# Mutating an antibody Fv against a Burkholderiaceae glutaredoxin family protein

The starting design was an antibody Fv set against a glutaredoxin family protein from Burkholderiaceae.

Target: MKRASGAPFVLYGRAWCHLCEDMRAELEPIAARHGLGVEWIDIDEDPLLEARYNERVPVLMLDGVELCQYRLDVRAVNAALDAREPRGR

Starting design: VH: QVQLVQSGAEVKKPGASVKVSCKASGYNFLRYYIHWVRQAPGQRPEWMGWIYPLDGKTKYSQKFQDRVNLTRDTSASTVFMELINLRFEDTAIYYCIRAGAKIPWGQGTLVTVSS VL: EIVLTQSPLSLPVTLGQPASISCRSSQDLVDSNGNTYLNWFQQRPGQSPRRLIYKVSKRDSGVPDRFSGSGSGTDFTLRISRVEAEDIGVYYCMQDLKYPYTFGQGTRLEIK

Folding the sequences together gives this model.
């Protein structure tokens, strides 16, 4: 599944899902500190996304790689962000 | 295929309580939020709160927080809405609603509060 | 909480003619991605509400294309291009950006 916009983070969720809203709220300040966008995608708008993610939402991707589902895994996010940064000199 | 089937109409006196059931089928009951909304005659619908069946966590509208209690029986795929200390203005149709695609609603349960 | 104000509250129509219903929000309904969380529900007599339109202009599957939504900021419109007999009922705008989720007063669509 391709990223739909230029945003590095993609968060798959659905309407009226508080757990999805919680992950989004927790992720957005982390993403903002690193100058990265978050694309929110409602899986129920696309039958292929619904079939793929179904009851698994919320699901967080960074650069097309799944980092976590259900609850934000801050360690996984930080590790992935560290891997994106050029190493110091 | 998603179905939310609610319990039948209730007639109650002021000061009593009511417990409405909502039996879910056709999907994974544990992984979808269930919201409750009521609609009094001639009034706009009012959101009352939600329950997450997996862990039983709830959130309530401030208006109803002291009088509503949402629970579930995971083995029966059923959620319950209890409203206590009933008043005349609680006369309404009460709906359970599943999160996600199309936002499917139960058929509604009329609760009438009369003396 | 976010207040939604509909107009008109009663809308008599002639079959085959267009109908428009307005909804105004007390604040914008936009999230950080620019999505706007304004929905339209239809309640036919004796039935539960059914969502027609979400995110201002997107139709749910099975909703006829004579229904369309538009708007931005705080002002939104539901339009029926040609009213049919099965369209009779009450229409609500609804926001699901912030708790408590809130509905408009409703617009009763009825035959002249």
């Amino acid at each position: 599944m391709k990223r739909a916009s230029g945003a590095p983070f993609v968060l798959y969720g659905r309407a009226w899902c508080h757990l999805c809203e919680d992950m989004r709220a927790e992720l957005e300040p982390i993403a903002a500190r690193h100058g990265l966008g978050v694309e929110w995608i409602d899986i129920d708008e696309d039958p292929l996304l619904e079939a793929r993610y179904n009851e698994r939402v919320p699901v967080l991707m960074l650069d097309g790689v799944e980092l976590c589902q259900y609850r934000l895994d801050v360690r996984a996010v930080n590790a992935a962000l560290d891997a994106r940064e050029p190493r110091g000199r | 295929q998603v179905q939310l089937v609610q319990s039948g109409a209730e007639v109650k006196k002021p000061g009593a309580s009511v417990k409405v059931s909502c039996k879910a089928s056709g999907y994974n009951f544990l992984r979808y939020y269930i919201h409750w909304v009521r609609q009094a005659p001639g009034q706009r619908p009012e959101w009352m709160g939600w329950i997450y069946p997996l862990d039983g966590k709830t959130k309530y509208s401030q208006k109803f927080q002291d009088r509503v209690n949402l629970t579930r029986d995971t083995s029966a795929s059923t959620v319950f809405m209890e409203l206590i200390n009933l008043r005349f203005e609680d006369t309404a149709i009460y709906y359970c609603i599943r999160a996600g695609a199309k936002i499917p609603w139960g058929q509604g349960t009329l609760v009438t509060v009369s003396s | 909480e976010i207040v939604l104000t509909q107009s008109p509250l009663s809308l008599p129509v002639t079959l085959g003619q267009p109908a428009s219903i307005s909804c105004r929000s007390s604040q914008d309904l936009v999230d950080s991605n620019g999505n706007t969380y304004l929905n339209w529900f239809q309640q036919r007599p004796g039935q539960s509400p059914r969502r027609l339109i979400y995110k201002v202009s997107k139709r749910d599957s099975g909703v006829p294309d004579r229904f369309s939504g538009s708007g931005s900021g705080t002002d939104f419109t539901l339009r029926i291009s040609r009213v049919e007999a099965e369209d009779i009922g009450v229409y609500y705008c609804m926001q699901d950006l912030k708790y408590p989720y809130t509905f408009g007063q409703g617009t009763r669509l009825e035959i002249k």

Both antibody chains gathered around the target's loop residue Trp16. The heavy chain also covered target His18, Leu19 and Glu55, while the light chain reached target Arg24 and Glu45. Numbering ran sequentially along each chain.

All structures and binding changes here were computed, not measured. Each round mutated the best design so far, called the template.

## Round 1: light-chain tyrosine 54 to lysine

Framework Tyr54 packed on target Glu45. Checked in silico, lysine looked like a downgrade, and the template stayed. It still packed on Glu45 but formed no salt bridge, so it may have given up the ring's broad surface for little return.

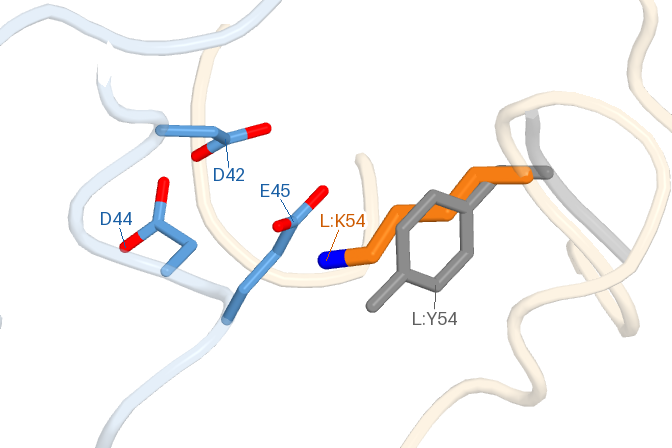
Light-chain tyrosine 54 (gray) to lysine (orange), with target Asp42, Asp44 and Glu45 (blue). In every panel, a dashed line is a polar contact in that particular model; only those that persist from model to model count as bonds in the text.

## Round 2: light-chain aspartate 31 to alanine

Asp31 in CDR-L1 formed a salt bridge with target Arg24. Predicted binding was greatly diminished by alanine, which was dropped. The variant had no reliable pose, suggesting that the charge pair helped anchor the light chain.

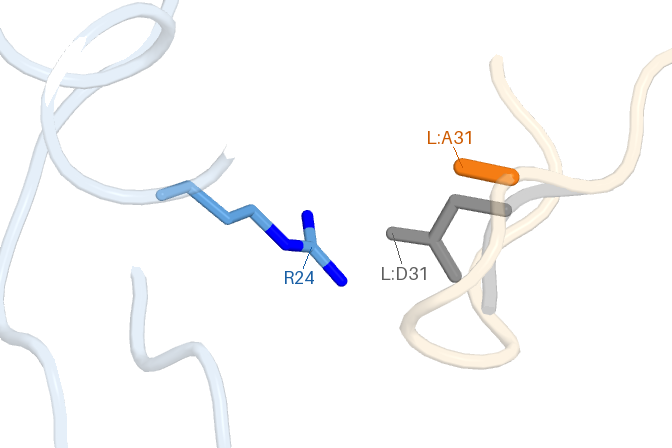
Light-chain aspartate 31 to alanine, laid onto the template's pose, with target Arg24.

## Round 3: heavy-chain alanine 101 to lysine

Ala101 in CDR-H3 packed on target Asp44 and hydrogen-bonded to it through its own backbone. The change seemed to help in the model and entered the template. Lysine kept both contacts, packed on target Glu50 and formed a salt bridge with it. Its length and positive charge probably suited this acidic patch.

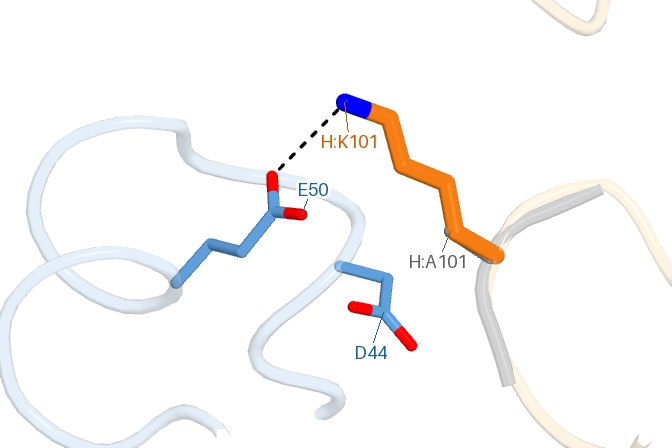
Heavy-chain alanine 101 to lysine, with target Asp44 and Glu50.

## Round 4: heavy-chain isoleucine 97 to phenylalanine

Ile97, at the base of CDR-H3, packed on target Trp16. Our calculations indicated that phenylalanine strongly disfavored complex formation, so isoleucine stayed. No dependable pose emerged, perhaps because the larger ring crowded the space Trp16 needed.

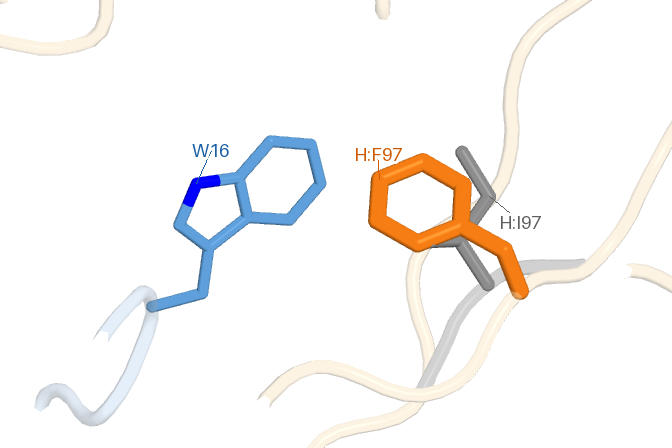
Heavy-chain isoleucine 97 to phenylalanine, laid onto the template's pose, with target Trp16.

## Round 5: heavy-chain tyrosine 33 to glutamate and alanine 99 to methionine, light-chain asparagine 33 to serine

Heavy-chain Tyr33 in CDR-H1 packed on target Cys17, His18 and Leu19 and hydrogen-bonded to the Leu19 backbone. Heavy-chain Ala99 in CDR-H3 packed on target Trp16. Light-chain Asn33 in CDR-L1 hydrogen-bonded to the backbone of target Val38 and Trp40.

The variant was expected to bind more tightly and became the template. Glu33 left Leu19 but hydrogen-bonded to the backbone and side chain of His18. Met99 packed on target Ala15 as well as Trp16, while Ser33 only grazed Arg24 and Trp40. Elsewhere, light-chain Lys55 gained a salt bridge to target Asp42, and heavy-chain His35 lost its hydrogen bond to the Trp16 backbone. New polar bonds and fuller packing may both have contributed, but no mutation could be credited alone.

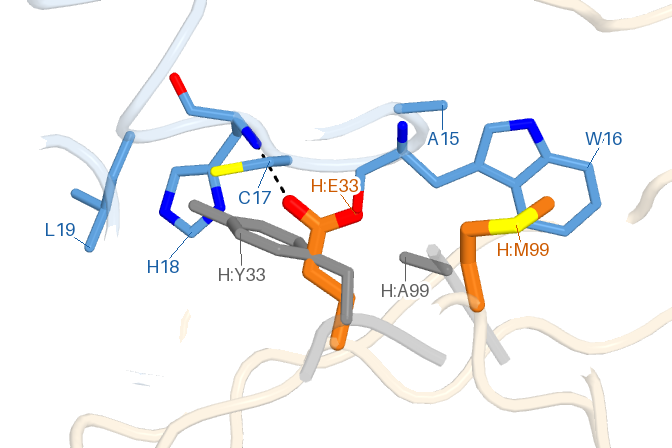
Heavy-chain tyrosine 33 to glutamate and alanine 99 to methionine, with target Ala15, Trp16, Cys17, His18 and Leu19.

## Round 6: heavy-chain glutamate 33 to aspartate

Glu33 packed on target Cys17 and His18 and hydrogen-bonded to the latter. In silico, aspartate looked like an upgrade and was carried forward. It left Cys17 but kept the His18 bonds. Heavy-chain His35 regained its bond to the target Trp16 backbone, although light-chain Lys55 lost target Asp42. The shorter acid may have held His18 while letting its neighbors settle.

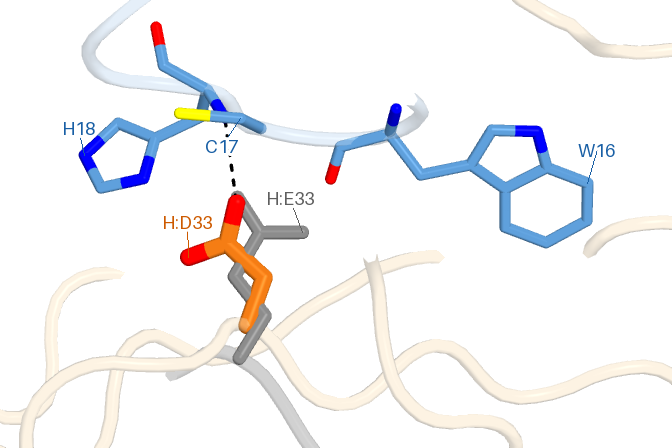
Heavy-chain glutamate 33 to aspartate, with target Trp16, Cys17 and His18.

## Round 7: heavy-chain isoleucine 103 to tyrosine

Ile103 in CDR-H3 packed on target Trp16. Modelled binding was essentially unaffected by tyrosine, and the template stood. The ring packed on Trp16 too, suggesting spare room here but no reward for filling it.

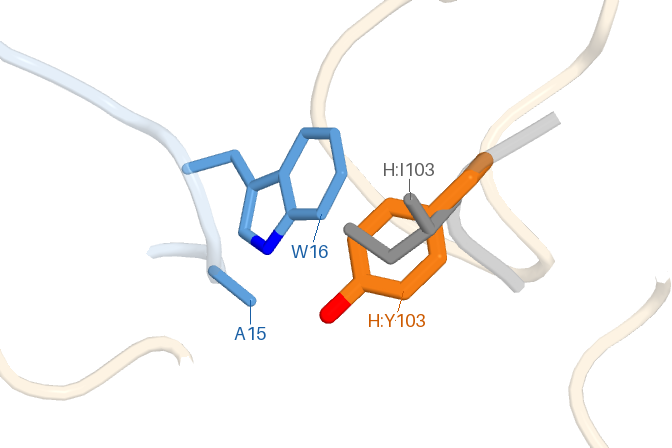
Heavy-chain isoleucine 103 to tyrosine, with target Ala15 and Trp16.

## Round 8: light-chain tyrosine 99 to histidine

Tyr99 in CDR-L3 packed on and hydrogen-bonded to target Glu21. The change seemed to do little to predicted binding and was not kept. Histidine only brushed Glu21, so the tyrosine's bond probably contributed little.

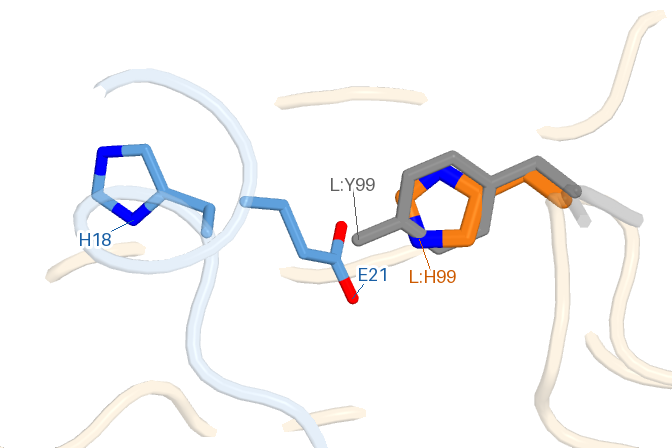
Light-chain tyrosine 99 to histidine, with target His18 and Glu21.

## Round 9: heavy-chain tryptophan 50 to glutamine

Trp50 in CDR-H2 packed on target His18. Calculations indicated that glutamine heavily disfavored the complex, and it was discarded. It scarcely reached His18, which likely needed the broad indole face to rest against.

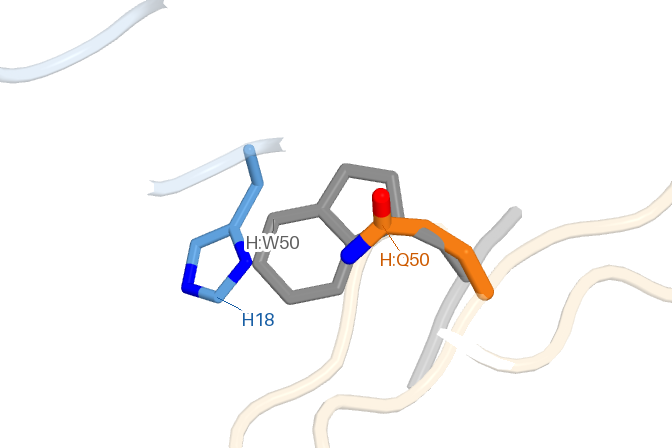
Heavy-chain tryptophan 50 to glutamine, with target His18.

## Round 10: light-chain asparagine 35 to alanine, tyrosine 54 to tryptophan and tyrosine 101 to asparagine

Asn35 in CDR-L1 grazed target Trp40, and Tyr54 packed on target Glu45. Tyr101 in CDR-L3 packed on target Trp16 and hydrogen-bonded to target Glu21.

The variant was predicted to bind far less tightly than the template, which stayed. Ala35 had no lasting contact, Trp54 spread over target Asp42, Asp44 and Glu45, and Asn101 hardly met Trp16. Heavy-chain Tyr32 also lost target Arg14. Thinner packing around Trp16 was a plausible cause, but the mutations were not tested separately.

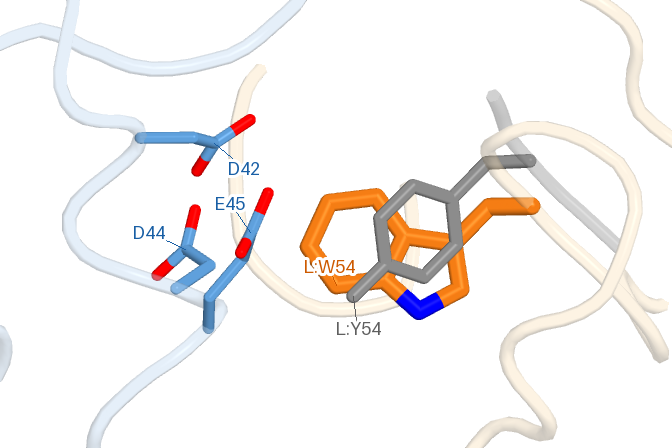
Light-chain tyrosine 54 to tryptophan, with target Asp42, Asp44 and Glu45.

## Round 11: heavy-chain tyrosine 32 to phenylalanine

Tyr32 in CDR-H1 packed on target Arg14 and Glu55. Checked computationally, phenylalanine looked like a wash and was not adopted. It kept both contacts, so the hydroxyl appeared dispensable. Heavy-chain Lys101 lost its salt bridge to target Glu50 without evident cost, cautioning against crediting that bridge alone for round 3.

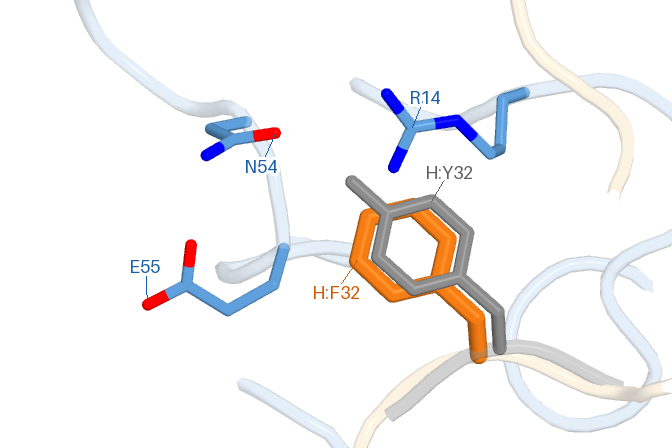
Heavy-chain tyrosine 32 to phenylalanine, with target Arg14, Asn54 and Glu55.

## Round 12: light-chain lysine 58 to asparagine

Lys58 in CDR-L2 formed a salt bridge with target Glu45. Computed binding was about the same with asparagine, and lysine stayed. Asn58 made no consistent contact, but light-chain Lys55 also paired with Glu45 and may have sufficed.

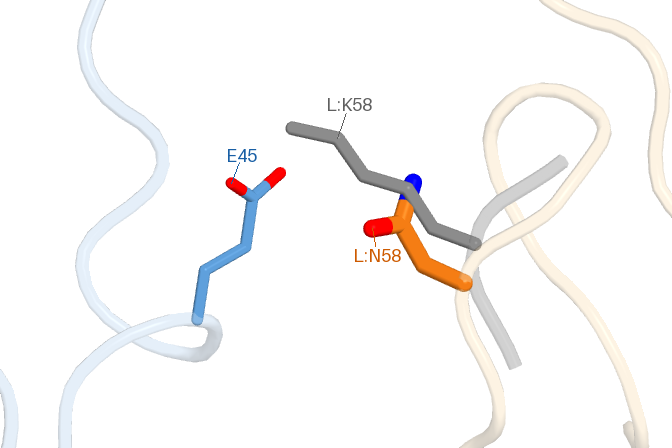
Light-chain lysine 58 to asparagine, with target Glu45.

## Round 13: heavy-chain isoleucine 103 to leucine

Ile103 lay against target Trp16. The change seemed to make little difference in the model, leaving the template unchanged. Leucine packed on Trp16 as tyrosine had, suggesting that hydrophobic contact here did not depend on exact shape.

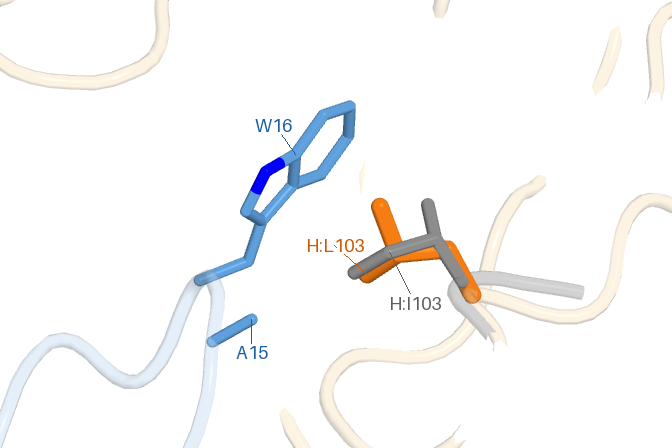
Heavy-chain isoleucine 103 to leucine, with target Ala15 and Trp16.

## Round 14: heavy-chain asparagine 28 to tyrosine

Asn28 in CDR-H1 packed on target Glu55. Our calculations found tyrosine roughly neutral toward complex formation, and it was not retained. It too packed on Glu55, and its extra bulk apparently found nothing more to grip.

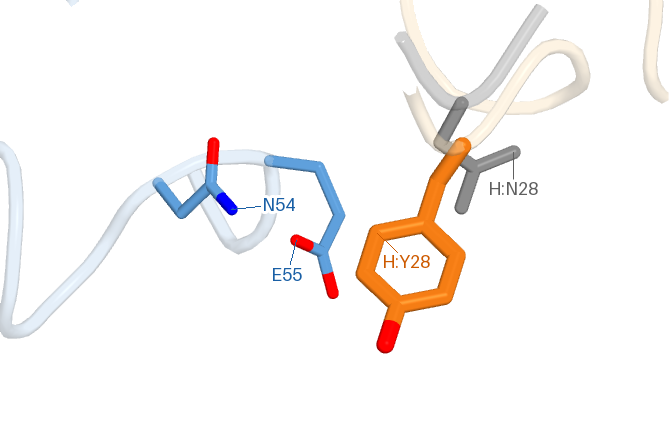
Heavy-chain asparagine 28 to tyrosine, with target Asn54 and Glu55.

## Round 15: heavy-chain arginine 31 to proline

Arg31 in CDR-H1 packed on target Glu55 and Tyr70. The proline variant was expected to bind much more weakly and was set aside. Pro31 held no stable contact, and the pose shifted. Heavy-chain Asp55 lost its salt bridge to target Arg71, and heavy-chain Arg98 came near the like-charged target Arg14. Lost packing, proline's constraint on the loop, or both could have been responsible.

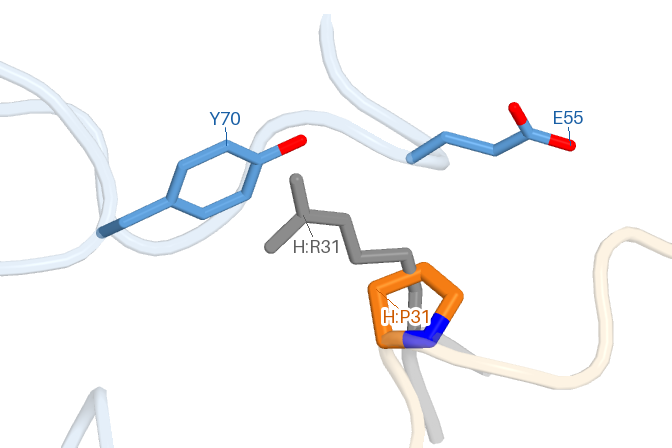
Heavy-chain arginine 31 to proline, with target Glu55 and Tyr70.

## The resulting design

The best design came from round 6. It carried heavy-chain Asp33, Met99 and Lys101 and light-chain Ser33. Its interface was modelled with confidence, and its predicted binding was far better than the starting design's.

Final design: VH: QVQLVQSGAEVKKPGASVKVSCKASGYNFLRYDIHWVRQAPGQRPEWMGWIYPLDGKTKYSQKFQDRVNLTRDTSASTVFMELINLRFEDTAIYYCIRMGKKIPWGQGTLVTVSS VL: EIVLTQSPLSLPVTLGQPASISCRSSQDLVDSSGNTYLNWFQQRPGQSPRRLIYKVSKRDSGVPDRFSGSGSGTDFTLRISRVEAEDIGVYYCMQDLKYPYTFGQGTRLEIK

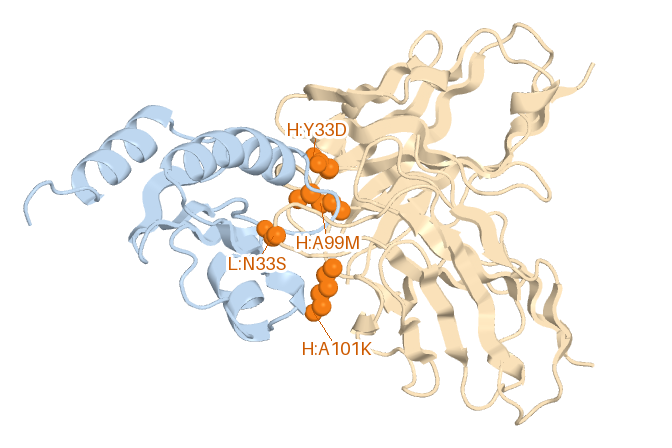
The final complex, with the target pale blue, the binder pale orange and the mutated side chains as orange spheres.

## What the predictions favored against this target

The predictions favored enclosing target Trp16 without crowding it. Heavy-chain position 97 preferred isoleucine to an aromatic ring, whereas heavy-chain 103 accepted isoleucine, leucine or tyrosine. Heavy-chain Met99 and light-chain Tyr101 also lined this site, though neither was tested alone. Target His18 was best served by the broad ring of heavy-chain Trp50 and a short acid at heavy-chain 33.

Around this core, the predictions favored an acid at light-chain 31 facing target Arg24, lysine at heavy-chain 101 near target Asp44 and Glu50, and arginine at heavy-chain 31 against target Glu55 and Tyr70. Heavy-chain 28 and 32 and light-chain 58 and 99 tolerated the substitutions tried.

The changes to avoid, by these calculations, were extra bulk at heavy-chain 97, loss of the ring at heavy-chain 50, loss of the acid at light-chain 31 and proline at heavy-chain 31. Lysine at light-chain 54 was also disfavored, even with an acidic partner beside it.